Substitutions in a nanobody directed at a Rhodospirillaceae GTP-binding protein

A histidine sits in one of the target's helices, just beyond a loop, and its ring can both stack against other side chains and form hydrogen bonds. The target was a GTP-binding protein from a Rhodospirillaceae bacterium, possibly a single domain of it, and the binder was a nanobody of 119 residues. All structures and outcomes here came from a prediction model, and real binding may differ.

Target sequence: MGTHHDLAQDFPELKDDIHAMKMADAHFRRLAEEYEAVCKELHRAQDGAGVMDDAHAEELKKQRVTLKDDLFAMLRLHQAAQQKAAV

Starting nanobody: QVQLVESGGGLVQAGGSLRLSCAASGSISNIYLVGWYRQAPGKQRELVATILGNGITDYADSVKGRFTISRDNAKNTVYLQMNSLKPEDTAVYYCRHLLKEGPVLGRYWGQGTQVTVSS

Computed backbone of the complex, before any changes:
């Protein structure tokens, strides 16, 4: 269902670009996997399925924001590069 | 440890210009991309401009035509030229280097530089 541990759900307009980048760029794929893992861990804590202290939760929230920002920047540049290659 | 130093912010009237600089302490030879971000009070940080290691750039729609990102490889510095500034450009501006390799994730944000655009 619609959980926010999937990068494509955060950027639905970019889902095809996310798929392409995961296939083509190992660094992007690793960061995307880290993002999804952090989101899953935080989601489990919010649902009460896991126990997490406040300091660890704060660190994961900071990591989630930074990973999301990095992944978005990589996707935007991928789109820009695709537009230039298509000309 | 690596530090990013943003500078060039300040108070400017609408229609004015500012040039932000982002210098890394130390040599970073394996840069994948450099991005400028901004965060206004009560809002999430948003990507403003990016430059890839090969020089390809991209901009948020809200700043296209007004902002230009550029890189001086000899100085290991990235610039953001901001023209035709508007009050909605008011924010703390951050620069971030993303490396091609390495586990360094999320730890190389600068302190940011405040840009305030008055009407």
């Amino acid at each position: 269902m619609g959980t926010h541990h999937d990068l494509a759900q955060d950027f639905p307009e970019l889902k095809d670009d996310i798929h392409a980048m995961k296939m083509a760029d190992a660094h992007f794929r690793r960061l995307a996997e880290e993002y999804e893992a952090v989101c899953k861990e935080l989601h489990r804590a919010q649902d009460g399925a896991g126990v997490m202290d406040d300091a660890h939760a704060e660190e994961l929230k900071k990591q989630r924001v930074t990973l999301k920002d990095d992944l978005f920047a990589m996707l935007r540049l991928h789109q820009a590069a695709q537009q230039k290659a298509a000309v | 440890q690596v530090q990013l130093v943003e500078s060039g912010g300040g108070l400017v009237q609408a229609g004015g210009s500012l040039r932000l600089s982002c210098a890394a302490s130390g040599s970073i030879s394996n840069i994948y991309l450099v991005g400028w971000y901004r965060q206004a009070p009560g809002k999430q940080r948003e990507l403003v401009a990016t430059i890839l290691g090969n020089g390809i750039t991209d901009y948020a729609d809200s700043v296209k035509g007004r902002f230009t990102i550029s890189r001086d490889n000899a100085k290991n510095t990235v610039y953001l030229q901001m023209n035709s500034l508007k009050p909605e450009d008011t924010a703390v501006y951050y620069c971030r280097h993303l490396l091609k390799e390495g586990p360094v994730l999320g730890r190389y944000w600068g302190q940011g530089t405040q840009v305030t655009v008055s009407s």

Residues are numbered sequentially along each chain, not by an antibody scheme, and CDR1, CDR2 and CDR3 are the nanobody's binding loops. Each variant carried one substitution in the best design so far and was compared with that design. The starting nanobody could not be placed on the target with confidence.

The first variant, Gly102Val, added a branched side chain in CDR3, where the glycine had no known partner. Its predicted grip on the target loosened, and the binding mode remained uncertain. Valine may have restricted a loop that needed glycine's flexibility, but no contacts could confirm this.

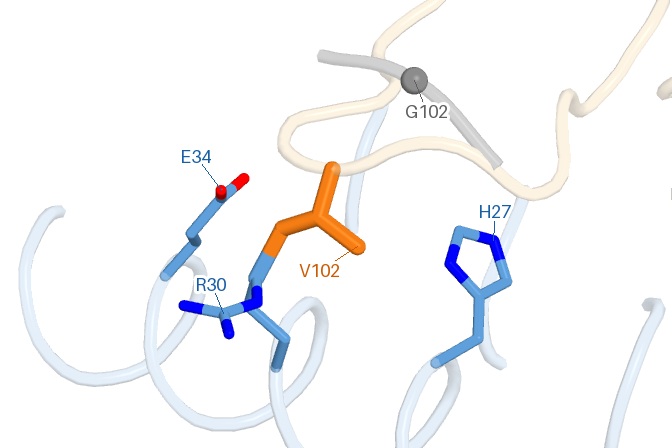
Gly102Val near target His27, Arg30 and Glu34, with the old side chain in gray, the new one in orange and target residues in blue. Here and below, any dashes link polar atoms that lie close in one sampled model; only those that persist from model to model count as bonds in the text.

Tyr32Arg exchanged an aromatic ring in CDR1, also without assignable contacts, for a flexible, positively charged side chain. In the model, this variant seemed to bind less strongly than the starting design. Its placement was still unreliable, so loss of the ring was only a possible cause.

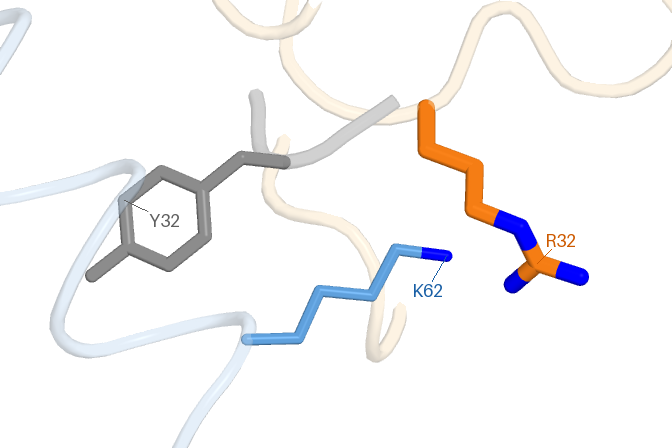
Tyr32Arg near target Lys62, with the earlier binder laid onto the variant's pose.

Leu52Glu put a negative charge in CDR2, in place of a leucine whose contacts were unknown. The prediction was reduced binding. No dependable complex emerged to explain this, although a carboxylate is generally costly to bury without a partner.

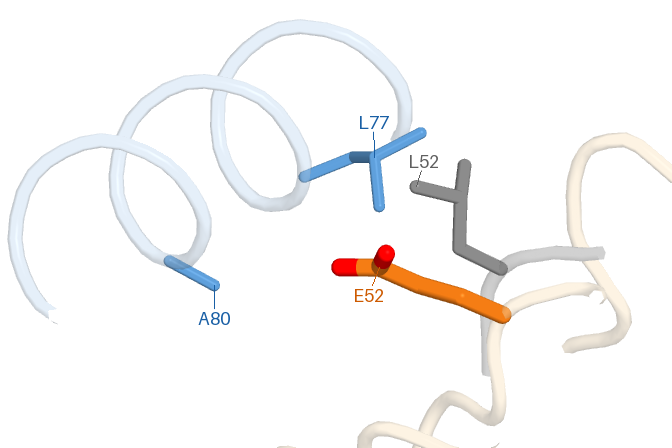
Leu52Glu with target Leu77 and Ala80.

Leu105Ser shortened a hydrophobic CDR3 residue, likewise without an established partner, to a small polar one. Introduced into this binder, it was computed to be a neutral change. The serine grazed target Glu34, Thr66 and Leu67, apparently too lightly to help, and it was not kept.

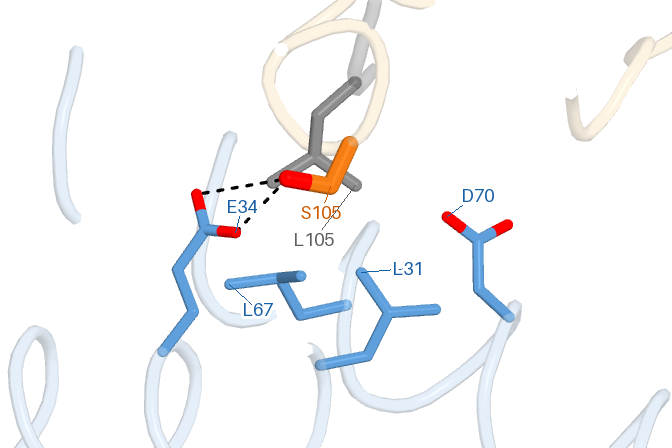
Leu105Ser with target Leu31, Glu34, Leu67 and Asp70.

Arg96Asp reversed the charge at the base of CDR3, where the arginine's surroundings on the target were undefined. Following this substitution, the modelled complex was less stable. The aspartate could not be located reliably either, leaving only a suggestion that positive charge was useful here.

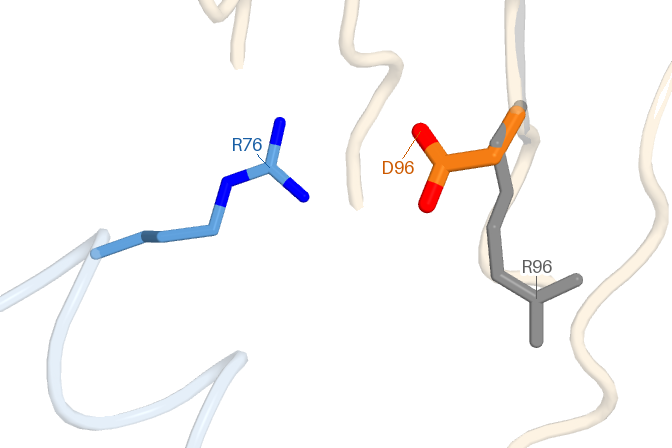
Arg96Asp near target Arg76, with the earlier binder laid onto the variant's pose.

Gly102Glu returned to the CDR3 glycine, still without known contacts, and gave it an acidic side chain. The predicted grip neither tightened nor loosened. The glutamate only brushed target His27. Its tolerance showed that flexibility alone could not explain the valine result, and the starting design remained the best so far.

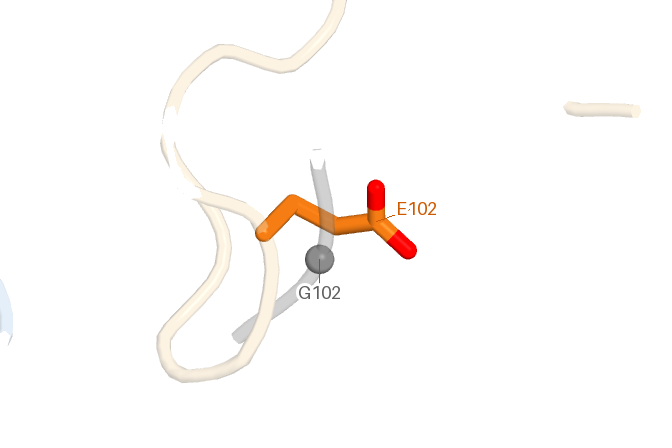
Gly102Glu, with no target residue close enough to be drawn.

Lys100Phe replaced a charged CDR3 residue of undetermined contacts with an aromatic one. This variant was predicted to bind more strongly than the starting design. The nanobody now had a defined position, with Phe100 lying against target His27. The phenyl ring probably offered the histidine a flat, rigid surface that lysine could not. Phe100 was carried forward.

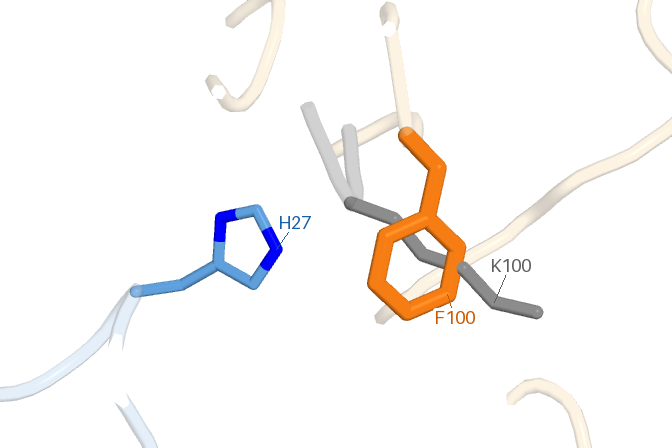
Lys100Phe with target His27.

Arg96Leu removed the charge from a residue that, in the new best design, formed a salt bridge with target Asp70. The calculation indicated greatly reduced binding, and the complex was no longer well defined. Leucine cannot pair with a carboxylate, so loss of the salt bridge was the likely cause, consistent with the earlier aspartate result.

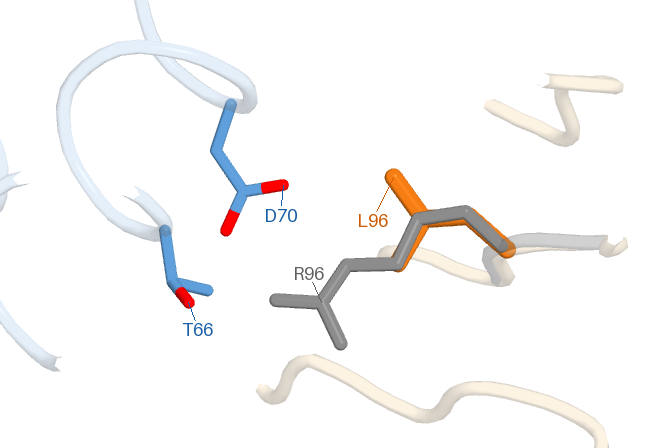
Arg96Leu with target Thr66 and Asp70, the variant laid onto the earlier design's pose.

Leu105Gln placed a polar amide in CDR3 where the leucine now rested against target His27. It was a major setback for predicted binding, and the nanobody lost its settled position. Leucine probably supplied a useful nonpolar contact. Serine had been tolerated here, but in a design that had no established interface to lose.

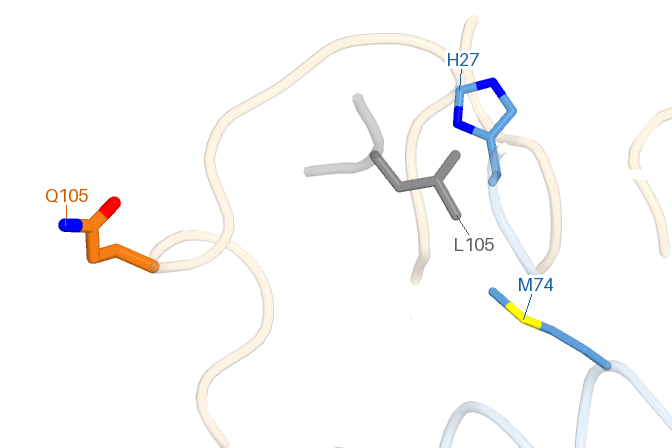
Leu105Gln with target His27 and Met74, the variant laid onto the earlier design's pose.

Tyr32Met altered a well-connected CDR1 residue. The tyrosine hydrogen-bonded to target Asp25 and made close contact with Asp25, His27, Met74 and Leu77. With methionine in its place, the computed complex was much less stable and its geometry uncertain. Methionine is hydrophobic but has neither a ring nor a hydroxyl, suggesting that hydrophobicity alone was not enough.

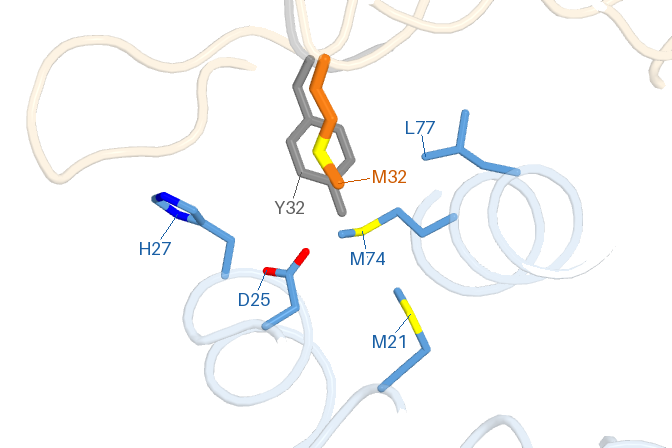
Tyr32Met with target Met21, Asp25, His27, Met74 and Leu77.

Gly102His introduced a ring at a CDR3 position that lay at the very edge of contact with target His27. The predicted grip loosened sharply, and no reliable arrangement remained. So slight an original contact did not explain the loss. This loop may have accommodated a ring or a branched side chain less easily than the flexible glutamate, although that had been tried in the starting design.

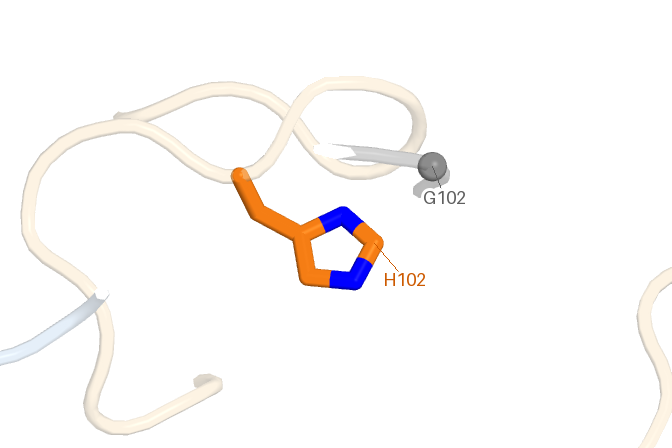
Gly102His laid onto the earlier design's pose, with no target residue close enough to be drawn.

Pro103Asn changed the next CDR3 residue, whose backbone formed a hydrogen bond with target Arg30. In the model, the variant seemed to bind far less strongly than the best design so far, and its position became doubtful. Asparagine could in principle make the same backbone bond, so proline's value may have lain in holding the loop in shape.

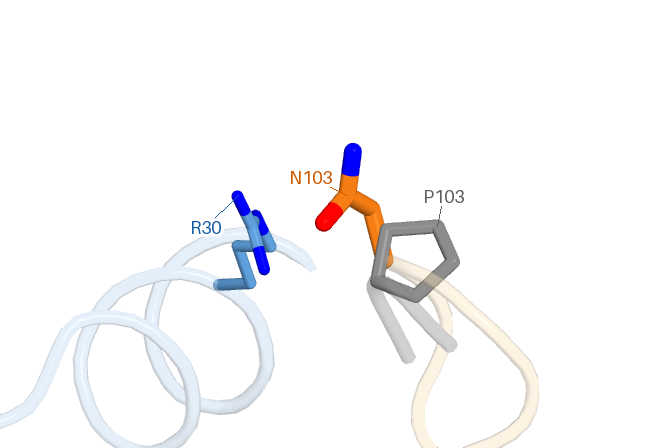
Pro103Asn with target Arg30.

Leu33Met lengthened a CDR1 side chain that lay against target Ala73 and Met74. The prediction was enhanced binding. Methionine kept both contacts and also reached Leu77, probably because its unbranched chain fitted more of this hydrophobic patch. Elsewhere, binder Arg107 switched its salt bridge from target Asp70 to Glu34, which may also have contributed. Met33 joined Phe100 in the best design so far.

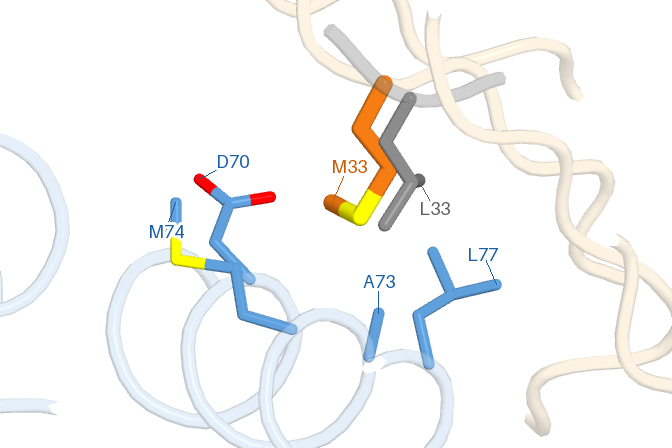
Leu33Met with target Asp70, Ala73, Met74 and Leu77.

Pro103Gly replaced the most constrained residue type with the most flexible. In the updated design, this CDR3 proline only skimmed target His27 and Arg30. The substitution was a large setback for modelled binding. Glycine made a backbone hydrogen bond to Arg30, and binder Arg107 regained its salt bridge to Asp70. In the binder's framework, however, Tyr37 lost its hydrogen bond to the backbone of target Asp69, and Leu47 lost contact with target Phe72. Together with the asparagine result, this suggested that a stiff loop helped to seat the whole nanobody.

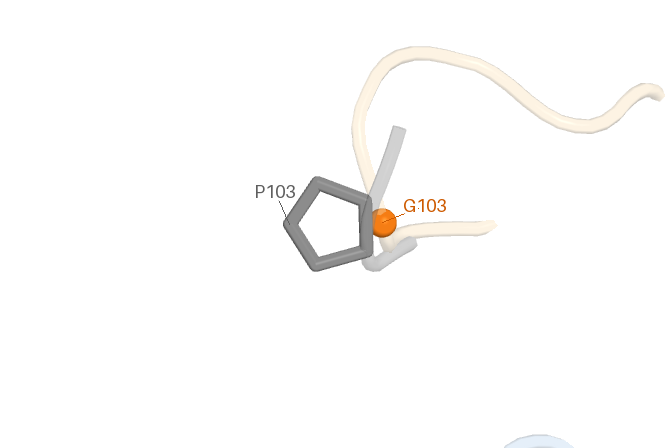
Pro103Gly, with no target residue close enough to be drawn.

Val104Pro placed a second proline in CDR3, where the valine leaned on target Arg30. Following the substitution, the complex was predicted to be much less stable, with no trustworthy orientation. Proline removes a backbone NH and restricts the chain's angles, so it may have forced an unsuitable shape on the loop as well as disturbing the valine's contact.

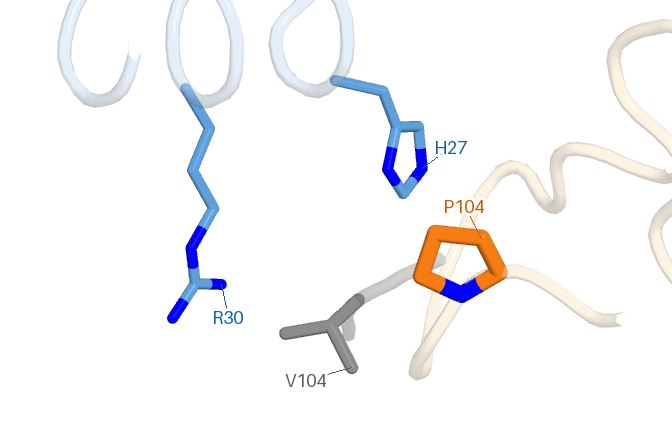
Val104Pro with target His27 and Arg30, the variant laid onto the earlier design's pose.

Arg96Glu put an acid in place of the CDR3 arginine that paired with target Asp70. The computed grip loosened greatly, and the binding mode became unclear. In the earlier arrangement, glutamate would have faced a like charge. Aspartate, leucine and glutamate had all fared worse than arginine, supporting a need for positive charge here.

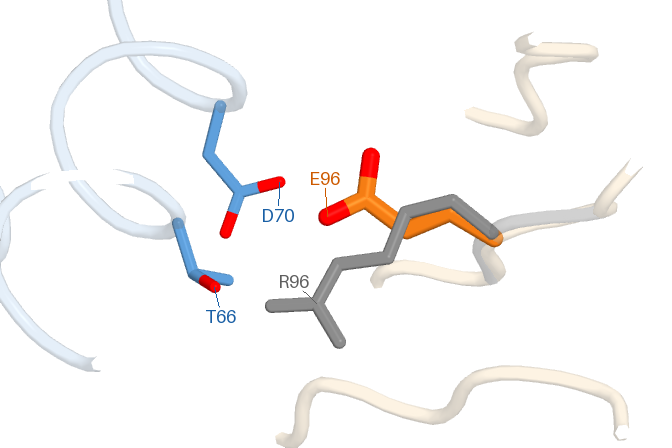
Arg96Glu with target Thr66 and Asp70, the variant laid onto the earlier design's pose.

Leu52Asn introduced a small, neutral amide in CDR2, where the leucine pressed against target Leu77. This variant was predicted to bind more strongly than the best design so far. Asparagine scarcely reached Leu77, so the contacts did not explain the gain. A shorter side chain may have eased crowding without the charge that glutamate had brought. Asn52 was carried forward with Met33 and Phe100.

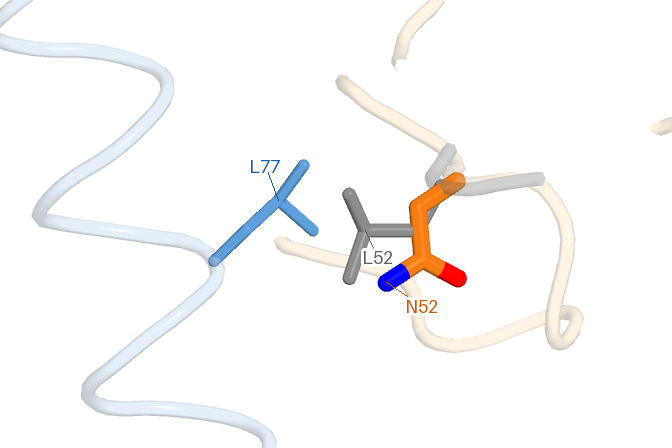
Leu52Asn with target Leu77.

Tyr32Asp substituted a short acid for the CDR1 tyrosine, which still hydrogen-bonded to target Asp25 and lay against Asp25, His27 and Met74. The calculation indicated much weaker binding, and the nanobody could no longer be placed reliably. Aspartate would have given up the ring's packing and brought negative charge near Asp25. Like arginine and methionine, it probably could not reproduce the combination of ring and hydroxyl.

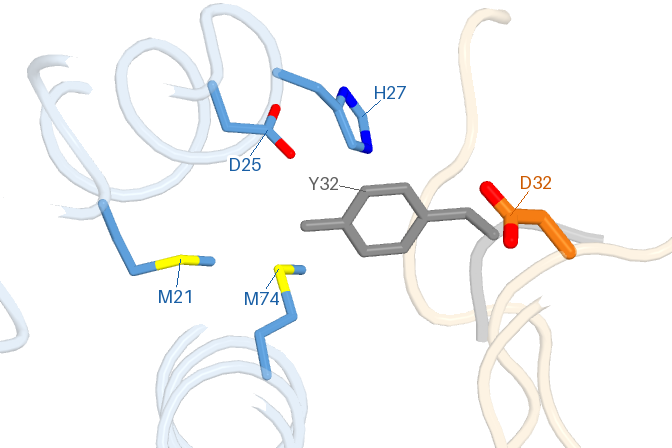
Tyr32Asp with target Met21, Asp25, His27 and Met74.

Leu105Glu put a charge at the CDR3 position where leucine touched target His27. In this binder it was a severe setback for predicted binding, and it left the interface undefined. As with glutamine, the likely reason was the replacement of a nonpolar contact by a group that prefers water.

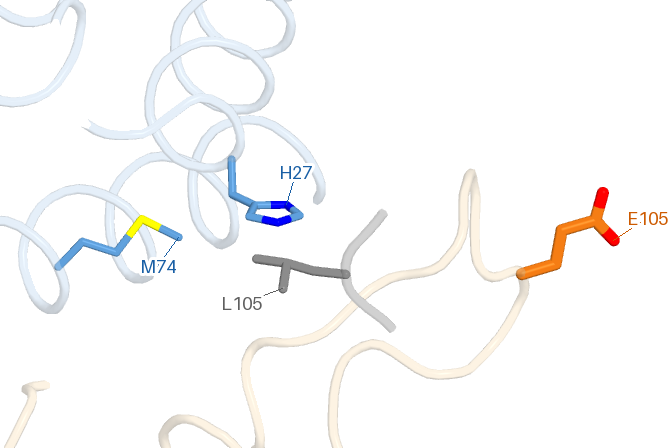
Leu105Glu with target His27 and Met74, the variant laid onto the earlier design's pose.

The best design overall combined Leu33Met, Leu52Asn and Lys100Phe. It was predicted to bind far better than the starting nanobody, and its interface was modelled with confidence.

Final nanobody: QVQLVESGGGLVQAGGSLRLSCAASGSISNIYMVGWYRQAPGKQRELVATINGNGITDYADSVKGRFTISRDNAKNTVYLQMNSLKPEDTAVYYCRHLLFEGPVLGRYWGQGTQVTVSS

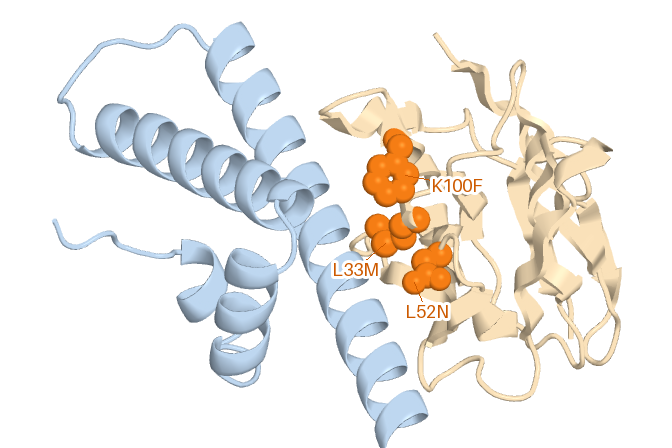
The whole final complex, with the target in pale blue, the binder in pale orange and the side chains that differ from the start as orange spheres.

The predictions favored a binder that surrounded target His27 with aromatic and nonpolar side chains. Phe100 and Leu105 met the histidine, while Tyr32 added both a ring and a hydrogen bond to target Asp25. The hydrophobic patch of target Ala73, Met74 and Leu77 suited a flexible methionine at binder position 33, with a small neutral amide nearby at 52. Target Asp70 called for a positive partner, supplied by Arg96.

Other contacts supported the final model but were not tested by substitution. Binder Arg45, Arg107 and Asp58 formed salt bridges with target Asp69, Glu34 and Arg76, respectively. Framework residues Tyr37, Leu47 and Trp109 met target Asp69, Phe72 and Thr66, and binder Ile56 lay against target Ala80, Ala81 and Lys84.

The predictions also favored keeping Gly102, Pro103 and Val104, probably to preserve the shape of CDR3 beside target Arg30. They argued against removing the tyrosine at binder position 32, placing an acid at 52, neutralizing or reversing the charge at 96, and putting a polar side chain at 105 once the interface around His27 had formed.